Side-chain requirements of a minibinder for an acidic site on a DUF4259 protein

The site on this DUF4259 domain-containing protein from Chitinophagaceae posed a problem of charge and solvation. Its helices and loops are crowded with aspartates and glutamates, with little nonpolar surface beyond that around W4 and F15. Carboxylates are well hydrated, and a binder that covers them must compensate for the water it displaces.

Target sequence: MGTWGYNYFENDAAFDYMDDIEETDDPVDMIEDIFDEATGSESLDADTGSAAIVAAAYVDRQLNGTRYSEAGDEELLPIDSFFDRNPDVDLAPYRAPAVAALRNVLGEASELRAEWSEKERDFAAWQATIEALIGRLDNAQSPLRSV

Starting 94-residue minibinder: GRRRLRRLEAEIARLRRKIAVVRAKQDRFGDKVKARRRRAARRGVSGRERRRALREMKAYRKIINKYKRQLHVLRPELFDVKQEAAAVAARLAQ

This is the structural model for those sequences.
């Protein structure tokens, strides 16, 4: 399972999980299960951590409109178009579970954190990437869109 | 400098096209999986028809997994070329 960068989708586990989200008949249940696994286990394996990051990105996409695809990079179009294609999917209830899962990804029991901690230069960048996602999710709780 | 950047950009384009072809094949077989899932879940389907649909789903998933393995090779390759192109472009901008 390859990892080529520290951003949310720069690894094989992330793309594999995105494929799973596209295939399932019940993406809400799948995403709930990954957050439960990420917060309910005594240790958090790297693949579960990577999947939890992607699941949180889907929550961020829905709540904040965060764009993950870039011009000329069509591989992340699935997350950006997901809610247009699946209008009945509502992940708003999972904002707090997502934050909790991400904090565990950053925590001492996280295999993913342990792996990144050995790469001194990239470790801080990886942590900052996850903290940015947490920050966006925390700020989603008080939108005044209709005013 | 500029000749090397153009070569890297051409390689990026080639890898993107190759990934797009693999993704399109993966998506086509993904549609076949979804169709078999719906058939197996259909009310009134016979046990024999349900078992056949489930066997076909498994076969299509194996094909999808072969394409996933190809993408596991191609994606890091694309990232490496993009990193090199960015470094060359940065040097030329000075």
């Amino acid at each position: 399972m390859g990892t080529w960068g520290y951003n949310y989708f720069e690894n094989d586990a992330a793309f594999d999980y995105m494929d799973d989200i596209e295939e399932t008949d019940d993406p809400v249940d799948m995403i709930e299960d990954i957050f439960d696994e990420a917060t309910g286990s005594e240790s958090l394996d790297a693949d579960t951590g990577s999947a939890a990051i992607v699941a949180a990105a889907y929550v961020d996409r829905q709540l904040n409109g965060t764009r993950y695809s870039e011009a000329g990079d069509e591989e992340l179009l699935p997350i950006d178009s997901f809610f247009d294609r699946n209008p009945d999917v509502d992940l708003a209830p999972y904002r707090a579970p997502a934050v909790a899962a991400l904090r565990n990804v950053l925590g001492e029991a996280s295999e993913l954190r342990a792996e990144w901690s050995e790469k001194e230069r990239d470790f801080a960048a990886w942590q900052a990437t996850i903290e940015a996602l947490i920050g966006r999710l925390d700020n989603a709780q008080s939108p005044l869109r209709s005013v | 400098g500029r000749r090397r950047l153009r070569r890297l950009e051409a390689e990026i384009a080639r890898l993107r096209r190759k990934i797009a072809v693999v993704r399109a094949k993966q998506d086509r077989f993904g549609d076949k999986v979804k169709a078999r899932r719906r058939r197996a879940a259909r009310r009134g389907v016979s046990g024999r028809e349900r078992r056949r649909a489930l066997r076909e789903m498994k076969a299509y998933r194996k094909i999808i997994n072969k394409y996933k393995r190809q993408l596991h090779v191609l994606r890091p390759e694309l990232f490496d070329v993009k990193q090199e192109a960015a470094a060359v472009a940065a040097r030329l901008a000075q």

All structures and binding effects described here were computed, and none was measured. The binder met the target with two helices, and each trial altered the working design, the best obtained up to that point.

(1) The binder with V33F/R37G was predicted to underperform the starting design by a wide margin. In helix 1, R37 had formed salt bridges with target E23 and D25 and a hydrogen bond to the E23 backbone, while V33 only grazed E23. No reliable complex emerged. Losing the arginine was a plausible cause, although the bulkier phenylalanine could have contributed.

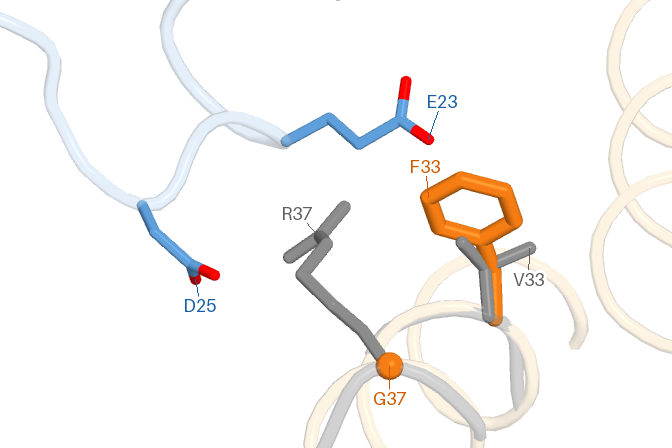
R37G and V33F overlaid on the earlier pose near target E23 and D25, with old side chains gray, new ones orange and target residues blue. These views use one predicted model apiece and draw its polar contacts as dashes; the discussion ignores those that don't recur across predictions.

(2) Predicted binding fell sharply after R37A/R75M, and the variant could not be placed with confidence. Binder R75, in helix 2, had lain against target W4 and F15 while pairing with E75. Methionine kept a long nonpolar chain but no charge, so the two changes removed cations from widely separated parts of the interface.

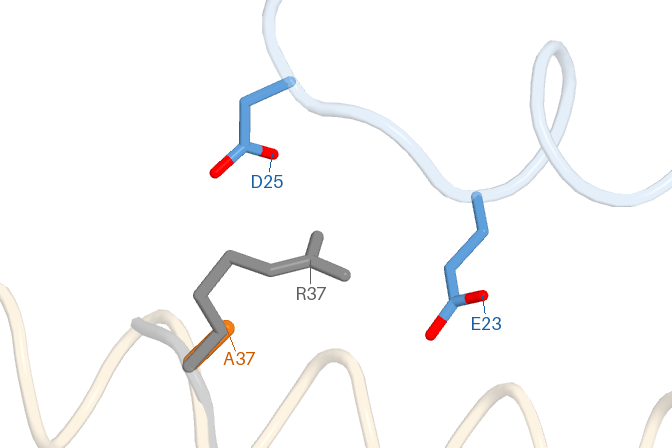
R37A overlaid on the earlier pose beside target E23 and D25.

(3) The R16Y/R61K variant was expected to be far less able to bind. R16, in helix 1, had only brushed target G72 and D73, whereas R61, in helix 2, had formed a salt bridge with E23. The pose became uncertain. Lysine preserved the charge at 61, but its shorter reach may have served less well than arginine's broad guanidinium group.

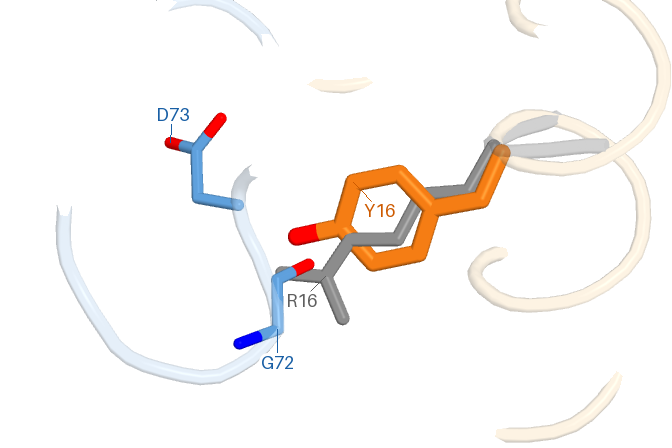
R16Y overlaid on the earlier pose near target G72 and D73.

(4) R16Q/R61K/F79Y was flagged for a predicted loss of affinity. The same two arginines were replaced, and a hydroxyl was added to the helix 2 ring that had rested on target W4 and E10. With no dependable pose, the three effects could not be separated.

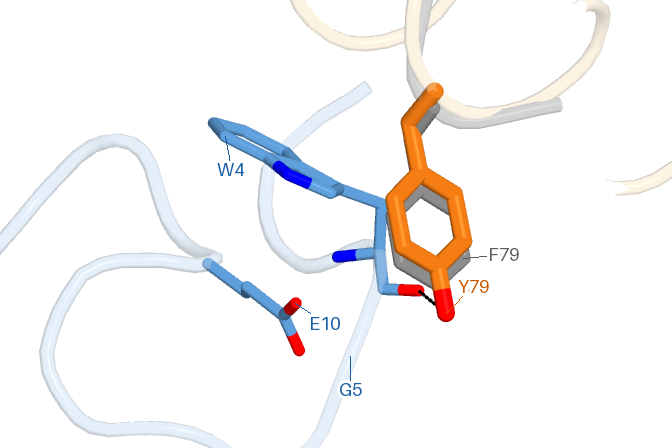
F79Y with target W4, G5 and E10.

(5) After K34Y/R61A/F79L, the computed affinity was lower, and the placement was again unresolved. Binder K34, in helix 1, had hydrogen-bonded to the backbone of target E22 and lain against E23. Replacing both it and R61 withdrew two positive charges from around E23, while leucine offered W4 no aromatic face.

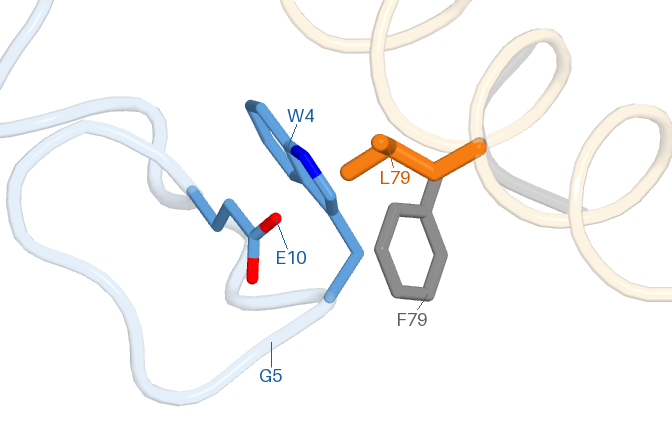
F79L overlaid on the earlier pose beside target W4, G5 and E10.

(6) With I19V/R37Q/K68T in place, modelled binding was weaker than for the working design. Binder I19 had touched target E75, and K68 had touched D19. Both side chains were shortened, and glutamine at 37 could donate hydrogen bonds but not form salt bridges. No credible pose was available to show which loss mattered.

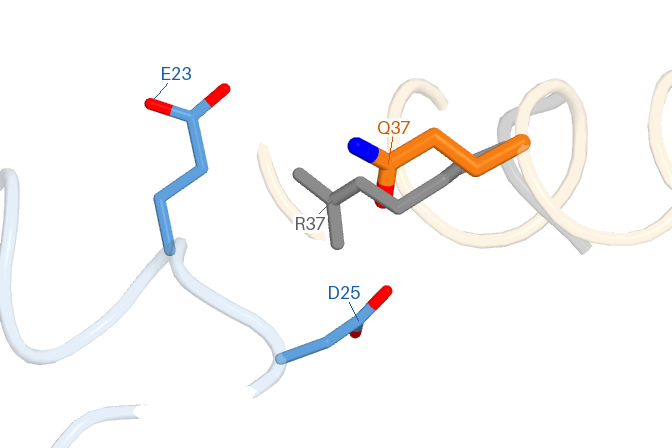
R37Q overlaid on the earlier pose beside target E23 and D25.

(7) The binder with H72R/F79Y was predicted to outbind the working design by a wide margin. In helix 2, arginine retained the histidine's contact with target D12 and turned its hydrogen bond to D16 into a salt bridge. Tyrosine kept W4 and E10 and added G5, while binder R16 settled against target G72. A dependable positive charge beside two aspartates probably helped, although neither change was tested alone. Both were carried forward.

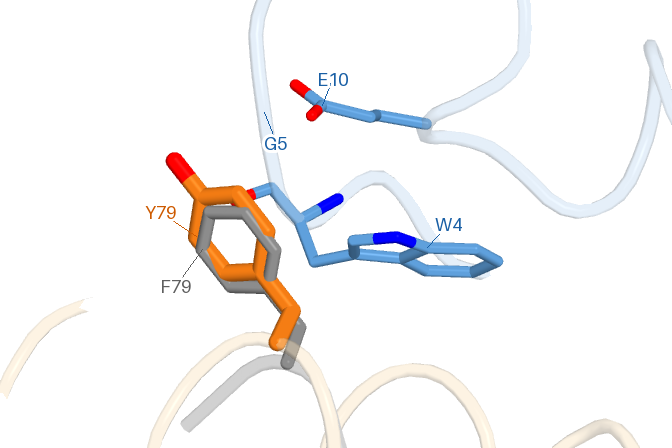
F79Y against target W4, G5 and E10.

(8) Predicted binding dropped steeply after Q26H/R75Y/Y79F, which gave no trustworthy pose. Binder Q26, in helix 1, had hydrogen-bonded to target D19. Tyrosine at 75 might have suited target W4 and F15, but could not replace the ion pair with E75, and position 79 lost its hydroxyl at the same time.

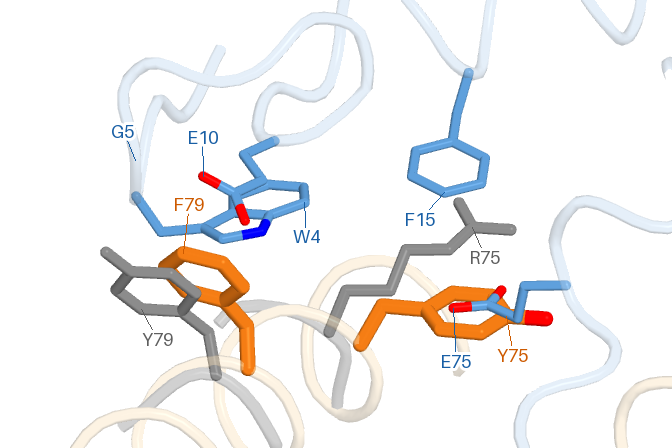
R75Y and Y79F overlaid on the earlier pose near target W4, G5, E10, F15 and E75.

(9) The I19M/R72W variant was expected to bind far less well. The binder adopted a different pose, in which M19 made no persistent contact and W72 lay against target W4, G5, W116 and D122 instead of D12 and D16. The neutral indole apparently found other partners, without making up for the original arrangement.

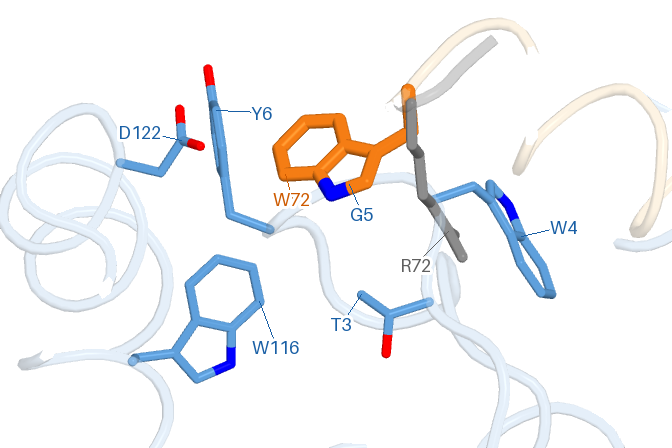
R72W with target W4, G5, W116 and D122, the old binder being overlaid on the new pose.

(10) R72N/K82E was flagged for a large predicted loss of affinity, and no pose could be assigned with confidence. Asparagine lacked the length and charge that had paired binder R72 with target D16. K82, in helix 2, had formed a salt bridge with target D73, which glutamate would be likely to repel.

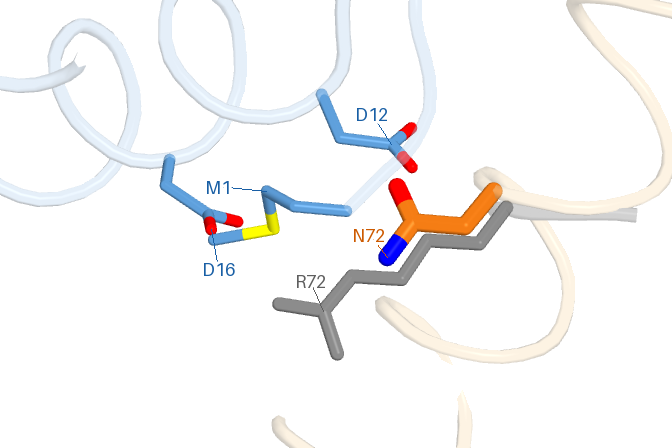
R72N overlaid on the earlier pose near target D12 and D16.

(11) After R72A/Y79M, the computed affinity was much lower. Alanine could not form the salt bridge to target D16, and methionine put a flexible chain where a ring had covered W4, G5 and E10. The binder's position was left uncertain, so these explanations remained inferences.

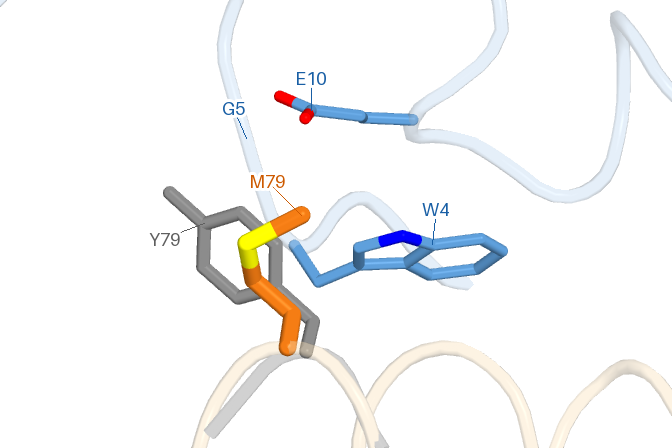
Y79M overlaid on the earlier pose beside target W4, G5 and E10.

(12) With V33P/Y79K in place, modelled binding was far weaker, with no convincing pose. Binder V33 had contributed little contact, but proline there could have distorted helix 1. Lysine at 79 offered a charge toward target E10 at the expense of the ring against W4.

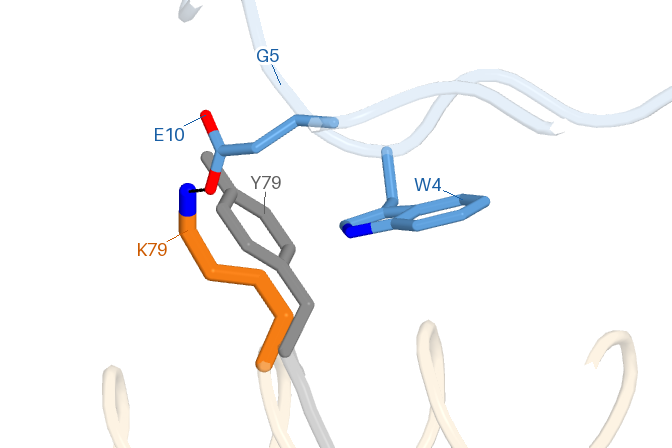
Y79K with target W4, G5 and E10.

(13) The binder with D27E/G30M/D31E was predicted to outbind the working design. None of these helix 1 positions had made a lasting contact. M30 now rested on target D19, and binder K68 gained a salt bridge to target D16, while both glutamates stayed clear of the target. All three substitutions generally favor helices, so the gain may have reflected a steadier helix as well as added packing. They were retained together.

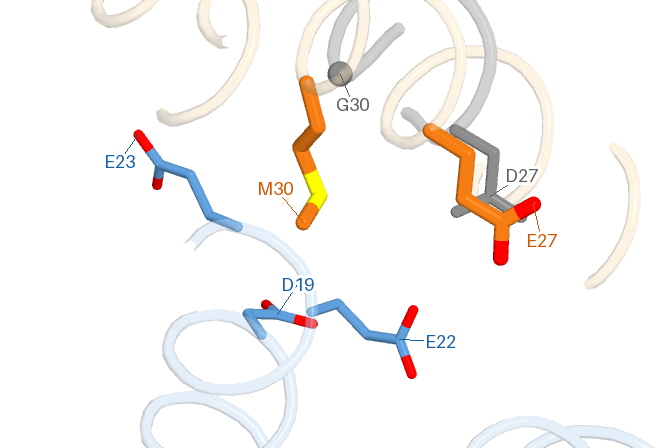
G30M and D27E near target D19, E22 and E23.

(14) Predicted binding was greatly reduced after R37K/R61M. The arginines' salt bridges to target E23 and D25 gave way to glancing contacts, and the interactions of binder M30 with target D19 and binder K68 with target D16 also disappeared. At least without R61, a lysine at 37 did not reproduce the arginine's network.

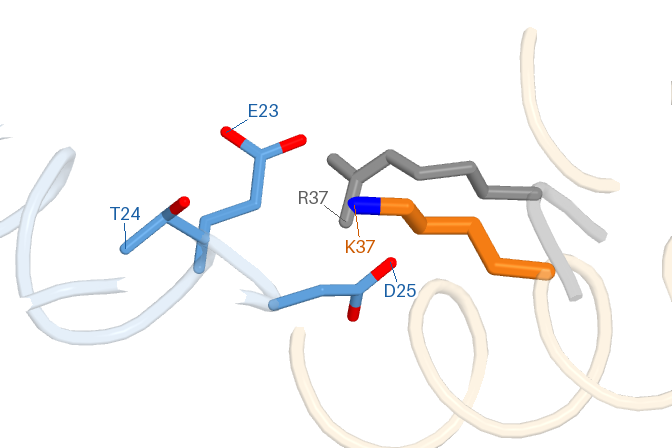
R37K with target E23, T24 and D25.

(15) The K32L/N65D variant was expected to be better able to bind, and it became the working design. Neither position 32 in helix 1 nor position 65 in helix 2 touched the target steadily, before or after. The contacts did not explain the gain, which came despite a lower net positive charge.

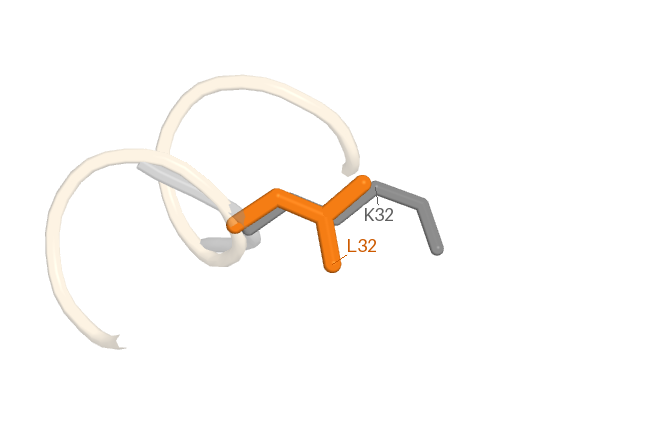
K32L, with no target residue close enough to be drawn.

(16) R16A/Q26L was flagged for a predicted loss of affinity. Binder R16 had by now been lying against target G72 and D73 and hydrogen-bonding to the G72 backbone, and alanine kept none of this. Leucine could not maintain the hydrogen bond from Q26 to target D19. Binder K68 gained a salt bridge to D19, but K82 lost its bridge to D73, suggesting a looser hold on that target loop.

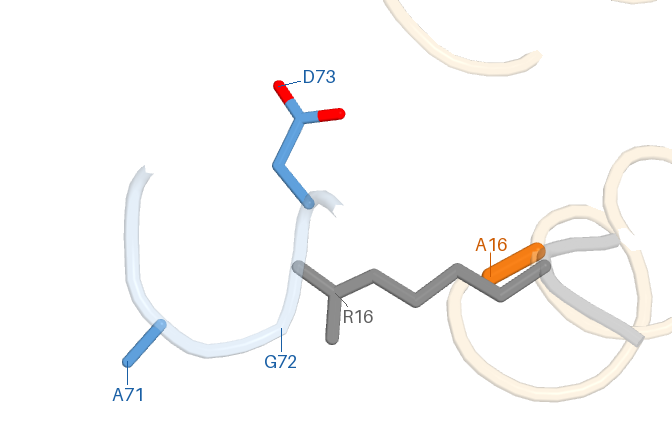
R16A near target A71, G72 and D73.

(17) After R23K/M30R/R37G, the computed affinity was lower. In helix 1, R23 had paired with target D19, whereas K23 turned to target E75 and its backbone. R30 formed salt bridges with target D19 and E23, but G37 made no stable contact. Binder Q26 also lost its bond to D19, and K34 and R61 lost their interactions with E23. The new arginine apparently could not offset these losses.

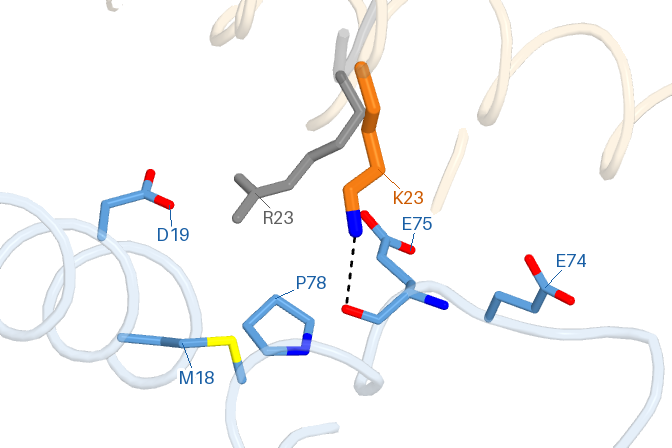
R23K near target D19, E74 and E75.

The best design was that of trial 15, carrying D27E/G30M/D31E/K32L/N65D/H72R/F79Y. It had a confidently modelled interface and was predicted to bind far better than the starting design.

Final sequence: GRRRLRRLEAEIARLRRKIAVVRAKQERFMELVKARRRRAARRGVSGRERRRALREMKAYRKIIDKYKRQLRVLRPELYDVKQEAAAVAARLAQ

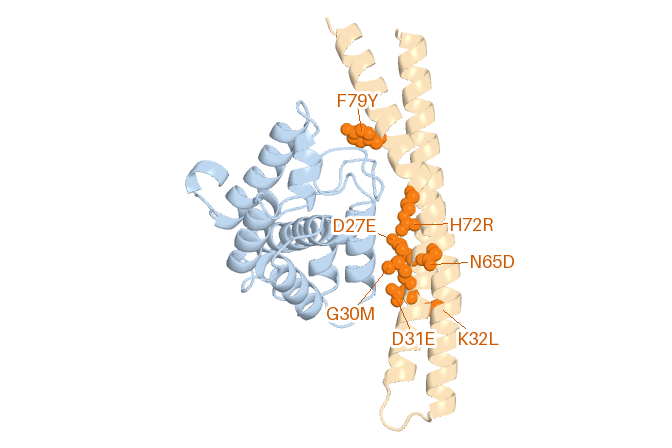
The final complex, with the target pale blue, the binder pale orange and side chains that differ from the start as orange spheres.

The predictions favored long cationic side chains positioned against particular carboxylates: binder R37 and R61 at target E23, with R37 also reaching D25; R72 and K68 at D16; R23 at D19; and K82 at E70 and D73. Binder R75 combined an ion pair to target E75 with packing on W4 and F15. They also favored an aromatic ring at binder position 79, preferably tyrosine, beside P76 on target W4. Along helix 1, R16 held the target's G72 loop, I19 covered E75, K34 lay on E23, and Q26 and M30 supplied a hydrogen bond and packing at D19.

The predictions argued against replacing the interface arginines, even with lysine, and against an acid at binder position 82, a nonaromatic residue at 79 or proline within helix 1. Because changes always came in groups, these preferences were inferred from combinations. They favored positive charge where it had a specific partner, rather than simply more of it across the binder.